# Tuning a minibinder against a lipoyl-binding domain

The target is the lipoyl-binding domain of glycine cleavage system H protein from Clavibacter sepedonicus: VATVGITSYAADKLGDVVFVELPAVGDELAGGSVVGEIESTKSVGELFAPIDGTVTEVNDDVVASPDLVNSDPFGAGWLVKVR

The starting design is a 78-residue minibinder: SNDYTIWIPGLPDKRDPDYGNRPIFFFIVDENRTITPGVIEPDGTVRLMTVEEIEKKYDPEDVEDFKANYYDVLNYVQ

A model of the two together, with the target as the first chain:
């Protein structure tokens, strides 16, 4: 099971994150395809799947509180789990 | 079956003039805290690469972004 997130560098470049769109549990991801979006006050960044797999978990906390991506990108700001 | 993490340093913006023309790097961190870089090419090809291979293949601007994120992930795994 892989936990997928963005780096602190990526979060800083985006700016203040205001909206996170993630795939749904059960979705099949193809490596190299767009699977979500992270919107900030300055930009709309596309989330590309780094691997093939099935989404097993989505971080509802980040969808409810997008600023977690900025405050704790390597921890509470995780995005999806894939197998 | 093994647990690991993947960290994405770049999220392309459709409004950027370079959209779709630059590589997207990522980092796999395994159970032993070993970092393996990978790349999503503009053509959609996904593969794993070494730091040395990335430094030799890609333009300096892309390598600069890659290295900044590599250090970011290194700090996380320590």
């Amino acid at each position: 099971v892989a936990t997928v997130g963005i780096t602190s560098y990526a979060a800083d470049k985006l700016g203040d994150v205001v909206f996170v769109e993630l795939p749904a549990v059960g979705d099949e991801l193809a490596g190299g395809s767009v699977v979500g979006e992270i919107e900030s006050t300055k930009s709309v960044g596309e989330l590309f799947a780094p691997i093939d797999g099935t989404v097993t978990e989505v971080n509802d906390d980040v969808v409810a509180s997008p600023d977690l991506v900025n405050s704790d990108p390597f921890g509470a700001g995780w995005l999806v789990k894939v197998r | 079956s093994n647990d690991y993490t993947i960290w994405i340093p770049g999220l392309p913006d459709k409004r950027d003039p370079d959209y779709g023309n630059r590589p997207i790097f990522f980092f796999i961190v395994d159970e032993n805290r070993t970092i393996t870089p990978g790349v999503i090419e503009p053509d959609g090809t996904v593969r794993l690469m070494t730091v040395e291979e990335i430094e030799k293949k890609y333009d300096p601007e892309d390598v600069e972004d890659f290295k900044a994120n590599y250090y970011d992930v290194l700090n996380y795994v320590q």

At the site, the binder's first strand pairs with the target backbone from Val1 to Thr7. The following loop runs along target Lys42 to Phe48, later strands lie over target Gly31, Gly32, Phe48 and Pro50, and a helix covers target Tyr9 and Phe74.

All structures and binding effects here are computed, and none has been checked by experiment. Mutations are always in the binder, and each variant is compared with the parent sequence, the best design up to that point.

## Around the first strand and the rim

Q: Binder Ser1 has no lasting contact with the target, while Ile40, in the third strand, rests on target Gly32. Does Ser1→Pro with Ile40→Val cost us anything in binding?

A: Yes, predicted binding drops. Val40 still meets target Gly32, but binder Ile8 leaves target Pro50, and binder Asp13 loses its hydrogen bond to target Val44. Either mutation could be responsible.

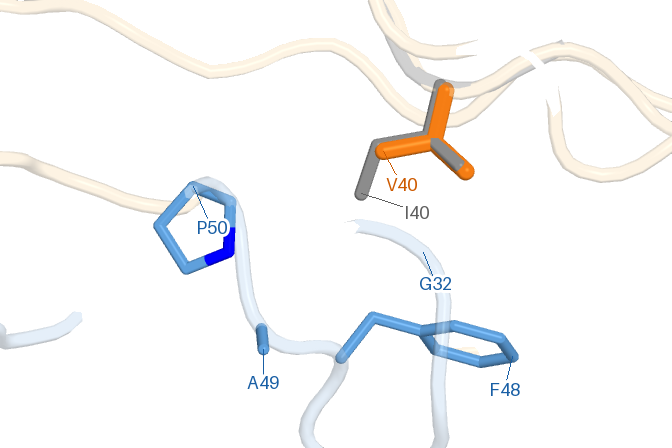
Ile40→Val near target Gly32, Phe48 and Pro50, with the old side chain gray, the new one orange and target residues blue. These views use one predicted model apiece and draw its polar contacts as dashes; some don't hold up in repeat predictions, and the text doesn't count them.

Q: Binder Pro60 sits in the second helix, clear of the target. The claim is that Pro60→Glu makes a better binder. Agree or disagree?

A: Disagree; the prediction is about equal, so the parent sequence stays. Glu60 finds no target partner either, which probably explains why the added charge matters little.

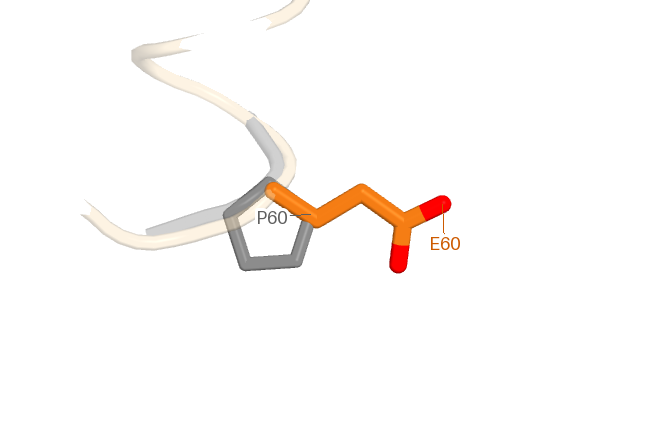
Pro60→Glu, with no target residue near enough to draw.

Q: Binder Ile8, in the first strand, touches target Val4 and Pro50. In the loop, Leu11 nestles among target Ile6, Ile38, Gly45, Glu46 and Leu47. After Ile8→Leu and Leu11→Ile, how well does this design bind?

A: Probably less well than before. Leu8 keeps the backbone pairing but trades its side-chain partners for target Ile6, and Ile11 exchanges target Leu47 for Leu14. Leucine and isoleucine are isomers, so shape is the likely issue at one or both positions.

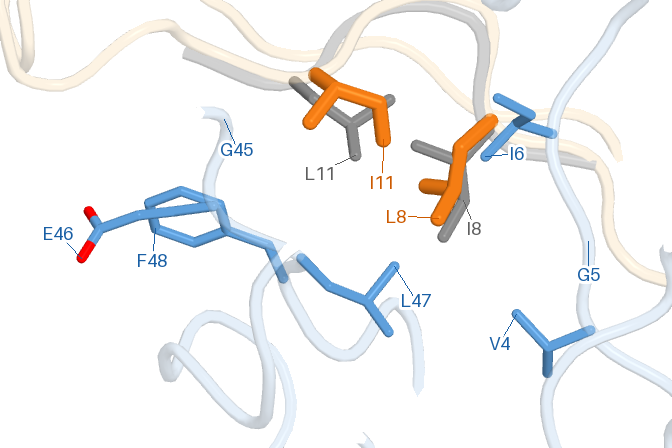
Ile8→Leu and Leu11→Ile near target Val4, Ile6 and Leu47.

Q: Ser1→Trp puts a large ring at the binder's N-terminus, where serine holds no stable contact. What is the verdict: tighter, looser or the same?

A: Much looser, in the model. Trp1 only grazes target Val1, binder Asn2 loses its backbone hydrogen bond to that residue, and binder Ile8 leaves target Pro50. The bulk may fray the end of the strand pairing.

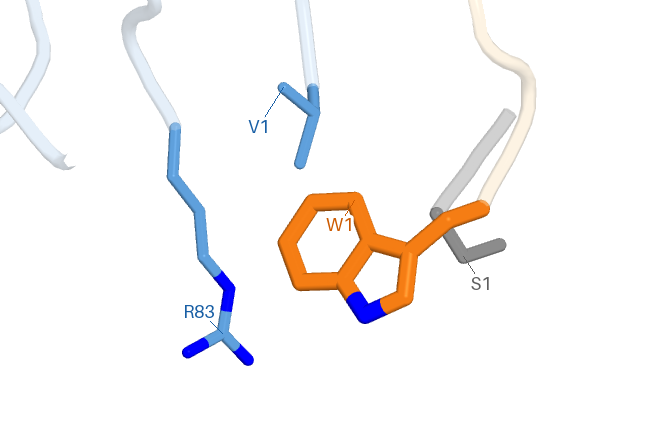
Ser1→Trp beside target Val1 and Arg83.

Q: Binder Ile8 lies against target Val4 and Pro50, while binder Pro9 skims target Thr7, Tyr9 and Ala10. In which direction does Ile8→Trp with Pro9→Tyr push binding?

A: Downward, by prediction. Trp8 spreads over target Val4, Gly5, Ile6 and Leu47 but gives up Pro50, and the new tyrosine hardly engages. Binder Leu11 also trades target Glu46 for Leu14. The rings may disturb the local fit, though their effects cannot be separated.

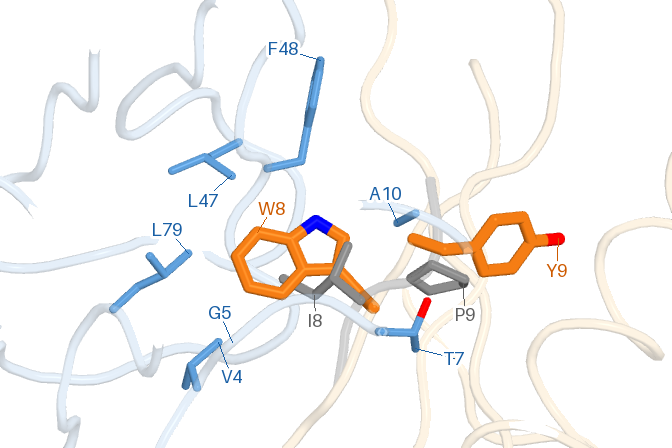
Ile8→Trp and Pro9→Tyr near target Val4, Thr7, Ala10 and Leu47.

Q: Binder Val46, in the fourth strand, sits against target Gly31. Does Val46→Tyr weaken or strengthen the association?

A: It is predicted to do neither. Tyr46 keeps that contact and adds a hydrogen bond to target Asp52. Such a bond may do little more than replace one with water.

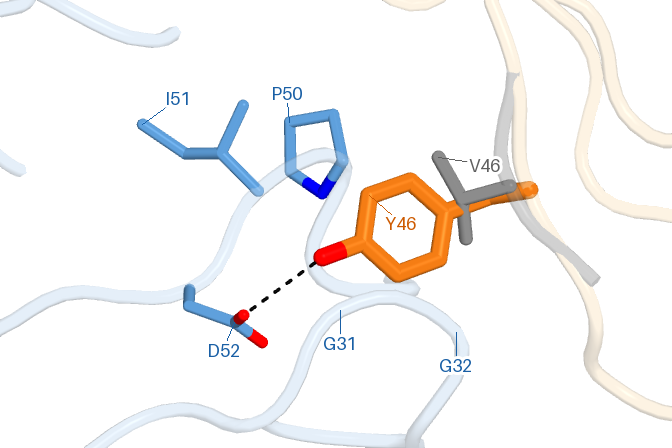
Val46→Tyr near target Gly31, Gly32 and Asp52.

Q: Binder Trp7 covers target Gly5, Ile6 and Phe74, and its neighbor Ile8 meets target Val4 and Pro50. Is there a price for Trp7→Met with Ile8→Leu?

A: Yes, modeled binding weakens. Met7 retains only target Phe74, which binder Val73 no longer reaches. Leu8 touches target Val4, Ile6 and Leu47 but not Pro50. Losing the broad indole ring plausibly hurts, but the leucine could too.

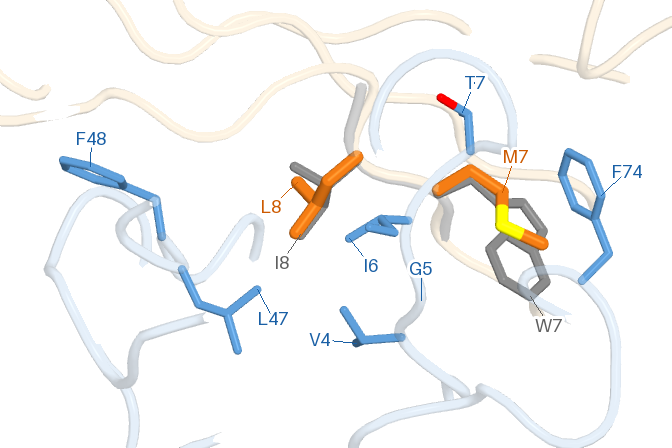
Trp7→Met and Ile8→Leu near target Val4, Ile6 and Phe74.

## The loop and neighboring strands

Q: Binder Leu11 fits a largely hydrophobic patch that includes target Ile6, Ile38 and Leu47. Suppose someone claims that Leu11→Ile alone improves binding. Agree or disagree?

A: Disagree; it is predicted to bind worse. Ile11 again swaps target Leu47 for Leu14, and new loop contacts with target Ser43 and Val44 do not compensate. Isoleucine branches closer to the backbone, which probably suits this patch less well.

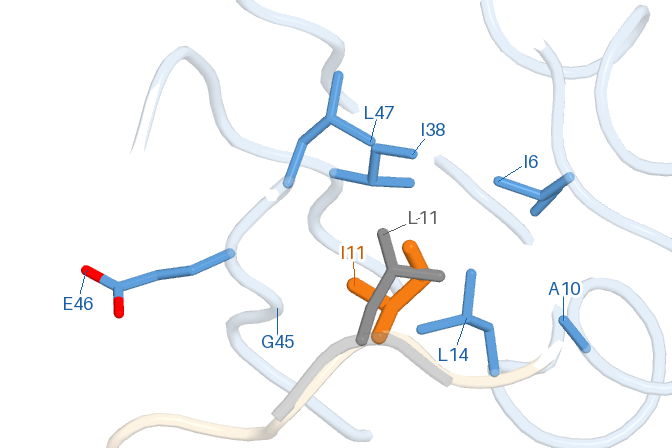
Leu11→Ile among target Ile6, Leu14, Ile38 and Leu47.

Q: Binder Pro9, at the start of the loop, only brushes target Thr7, Tyr9 and Ala10. How well does the design bind after Pro9→Ile?

A: Probably about as well as before. Ile9 settles against target Thr7 and binder Ile40 reaches target Phe48, with no clear computed benefit. The starting design remains the parent sequence.

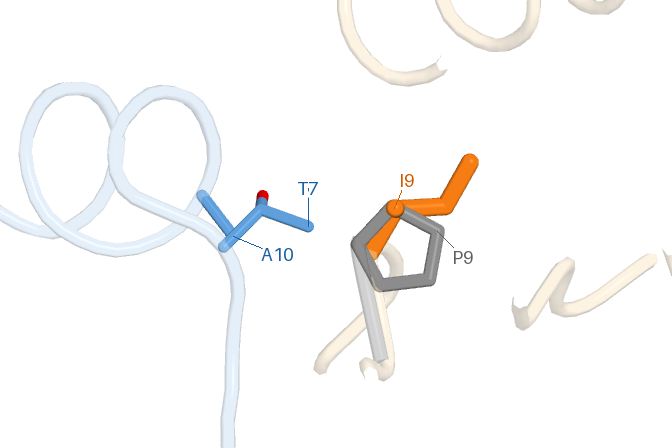
Pro9→Ile beside target Thr7 and Ala10.

Q: Binder Tyr4 pairs through its backbone with target Val1 and Thr3 and leans on Ala2. Binder Gly10 just reaches target Ala10. Is binding tighter, looser or the same with Tyr4→Ser and Gly10→Tyr?

A: Tighter, by prediction, and both mutations enter the parent sequence. Ser4 keeps the backbone bonds without the contact to target Ala2, and Tyr10 still only grazes target Ala10. These contacts do not explain the gain.

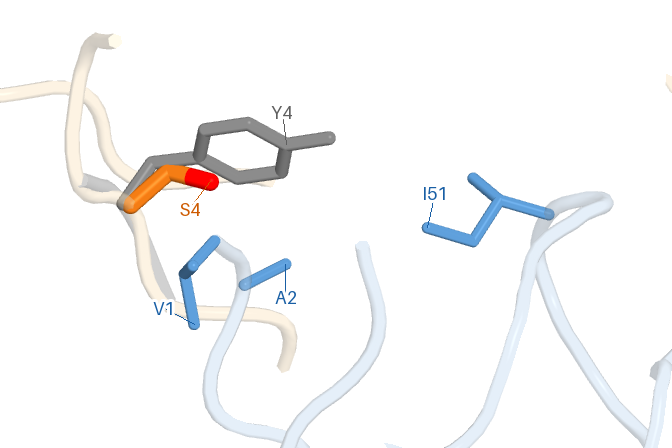
Tyr4→Ser near target Val1, Ala2 and Ile51.

Q: Binder Asp13 touches target Val44 and hydrogen-bonds to its backbone, and binder Ile40 now rests on target Gly32 and Phe48. Which way does Asp13→Leu with Ile40→Gln push binding?

A: Sharply downward, in the model. Leu13 lies against target Ser43 and loses the hydrogen bond, while Gln40 keeps its neighbors and bonds to the backbone of target Gly32. Binder Lys14 loses a salt bridge with target Glu46, and binder Val73 leaves target Phe74. Removing the aspartate's polar anchor seems the likelier cause, but neither mutation is tested alone.

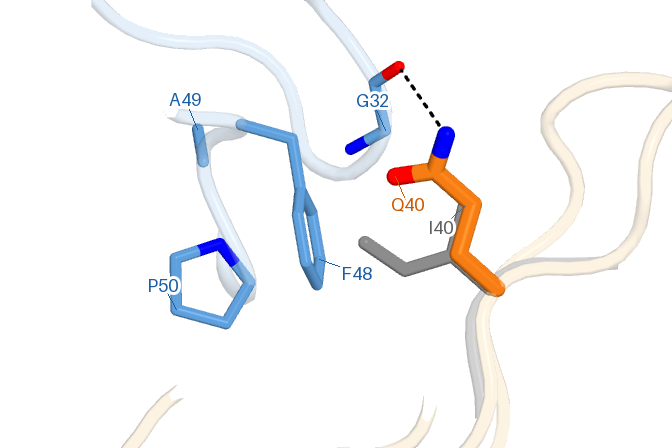
Ile40→Gln near target Gly32, Phe48 and Pro50.

Q: In the current parent sequence, binder Arg15 makes only glancing contact with target Lys42, Ser43 and Val44. Does Arg15→Leu strengthen or weaken the association?

A: It is expected to weaken it. Leu15 scarcely meets target Val44, binder Lys14 switches its salt bridge from target Glu46 to Glu37, and binder Ile8 leaves target Pro50. The cost may be indirect, arising from how the loop sits.

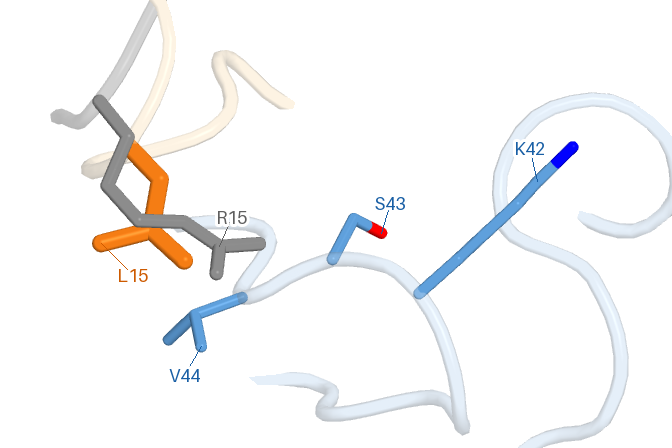
Arg15→Leu beside target Lys42, Ser43 and Val44.

Q: Binder Pro9 still sits at the fringe of target Thr7, Tyr9 and Ala10. Does Pro9→Gly cost us any binding?

A: No, predicted binding improves, and Gly9 joins the parent sequence. Its own contacts remain faint, but binder Asp13 shifts its packing to target Ser43. Binder Lys14 gains a backbone hydrogen bond with target Val44 and moves its salt bridge from target Glu46 to Glu37. Glycine's flexibility may let the loop settle with less strain. The same new contacts appear in some poorer variants, so they cannot be the whole reason.

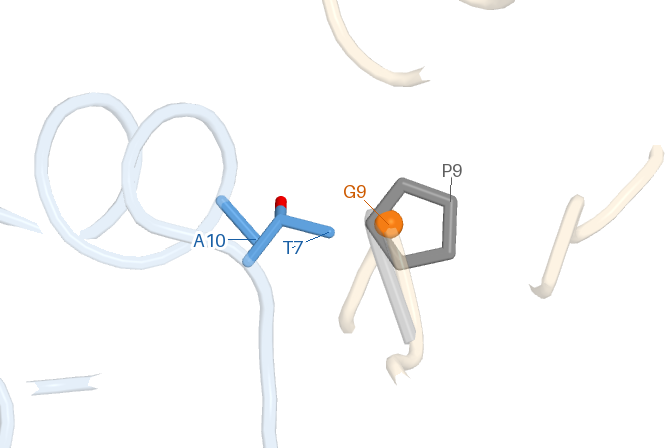
Pro9→Gly beside target Thr7 and Ala10.

Q: Binder Arg15 now lies against target Val44. The claim is that the Arg15→Tyr variant beats the parent sequence. Agree or disagree?

A: Disagree; computed binding is about equal, and arginine stays. Tyr15 keeps the contact with target Val44, suggesting that a positive charge is not essential here.

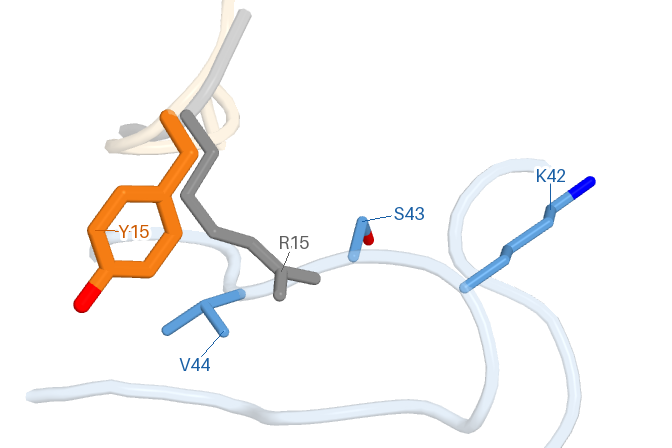
Arg15→Tyr beside target Lys42, Ser43 and Val44.

Q: Binder Gly9 lightly touches target Thr7, Tyr9 and Ala10. Binder Lys14 forms a salt bridge with target Glu37, pairs with the backbone of Val44, and lies along Val44 and Glu46. After Gly9→Ile and Lys14→Tyr, how well does the design bind?

A: Probably less well than before. Ile9 makes little contact, and Tyr14 rests on target Val44 without the salt bridge or backbone bond. Losing a positive charge beside the target's glutamates and stiffening the loop could both contribute to the predicted drop.

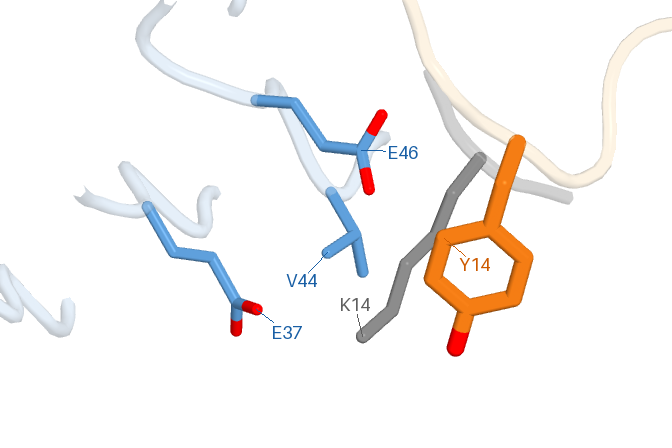
Lys14→Tyr near target Glu37, Val44 and Glu46.

Q: Binder Ser4 holds target Val1 and Thr3 through backbone hydrogen bonds. What is the verdict on the reversal Ser4→Tyr: tighter, looser or the same?

A: About the same, by prediction, so serine stays. Tyr4 keeps those bonds and adds packing against target Val1 and Ala2, so the backbone seems to be what counts. This points to Gly10→Tyr as the source of the earlier paired gain, although position 9 has changed since then.

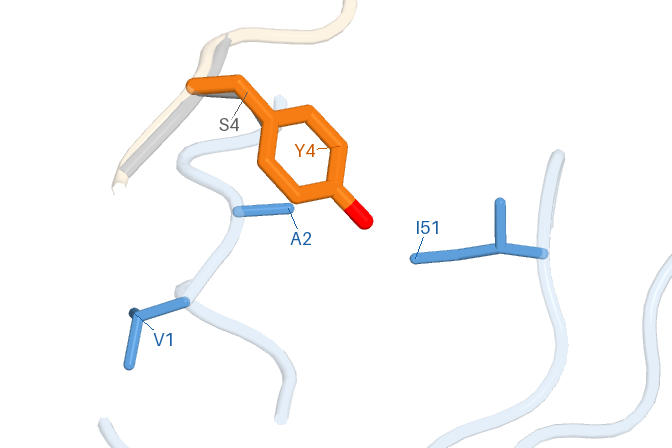
Ser4→Tyr near target Val1, Ala2 and Ile51.

## The whole interface

The best design carries Tyr4→Ser, Pro9→Gly and Gly10→Tyr. It is predicted to bind far better than the start, with a confidently modeled interface.

Its sequence is: SNDSTIWIGYLPDKRDPDYGNRPIFFFIVDENRTITPGVIEPDGTVRLMTVEEIEKKYDPEDVEDFKANYYDVLNYVQ

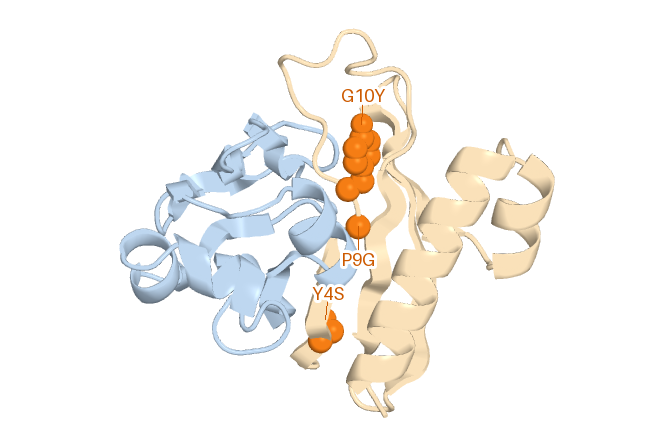
The final complex, with the target pale blue, the binder pale orange and side chains that differ from the start as orange spheres.

The predictions favor a binder that pairs a strand with target Val1 to Thr7 and supports it with hydrophobic side chains: binder Ile6, Trp7 and Ile8. Position 4 accepts serine or tyrosine. Binder Ile24 and Phe26 cover target Phe48 and Pro50, and the helix from binder Asp65 to Tyr76 holds target Tyr9 and Phe74, though no variant tests those residues.

In the binder's loop, the models prefer flexible glycine at 9, probably tyrosine at 10, and leucine at 11 for the hydrophobic patch. They also appear to favor a hydrogen-bonding aspartate at 13 and a positive lysine at 14 near target Glu37 and Glu46, on evidence from paired mutations. Arginine or tyrosine serves at 15.

The predictions argue against tryptophan at binder position 1, isoleucine at 11 and leucine at 15. Replacing binder Trp7, Ile8 or Ile40 also calls for caution: every such variant fares worse in the models, though each carries a second mutation.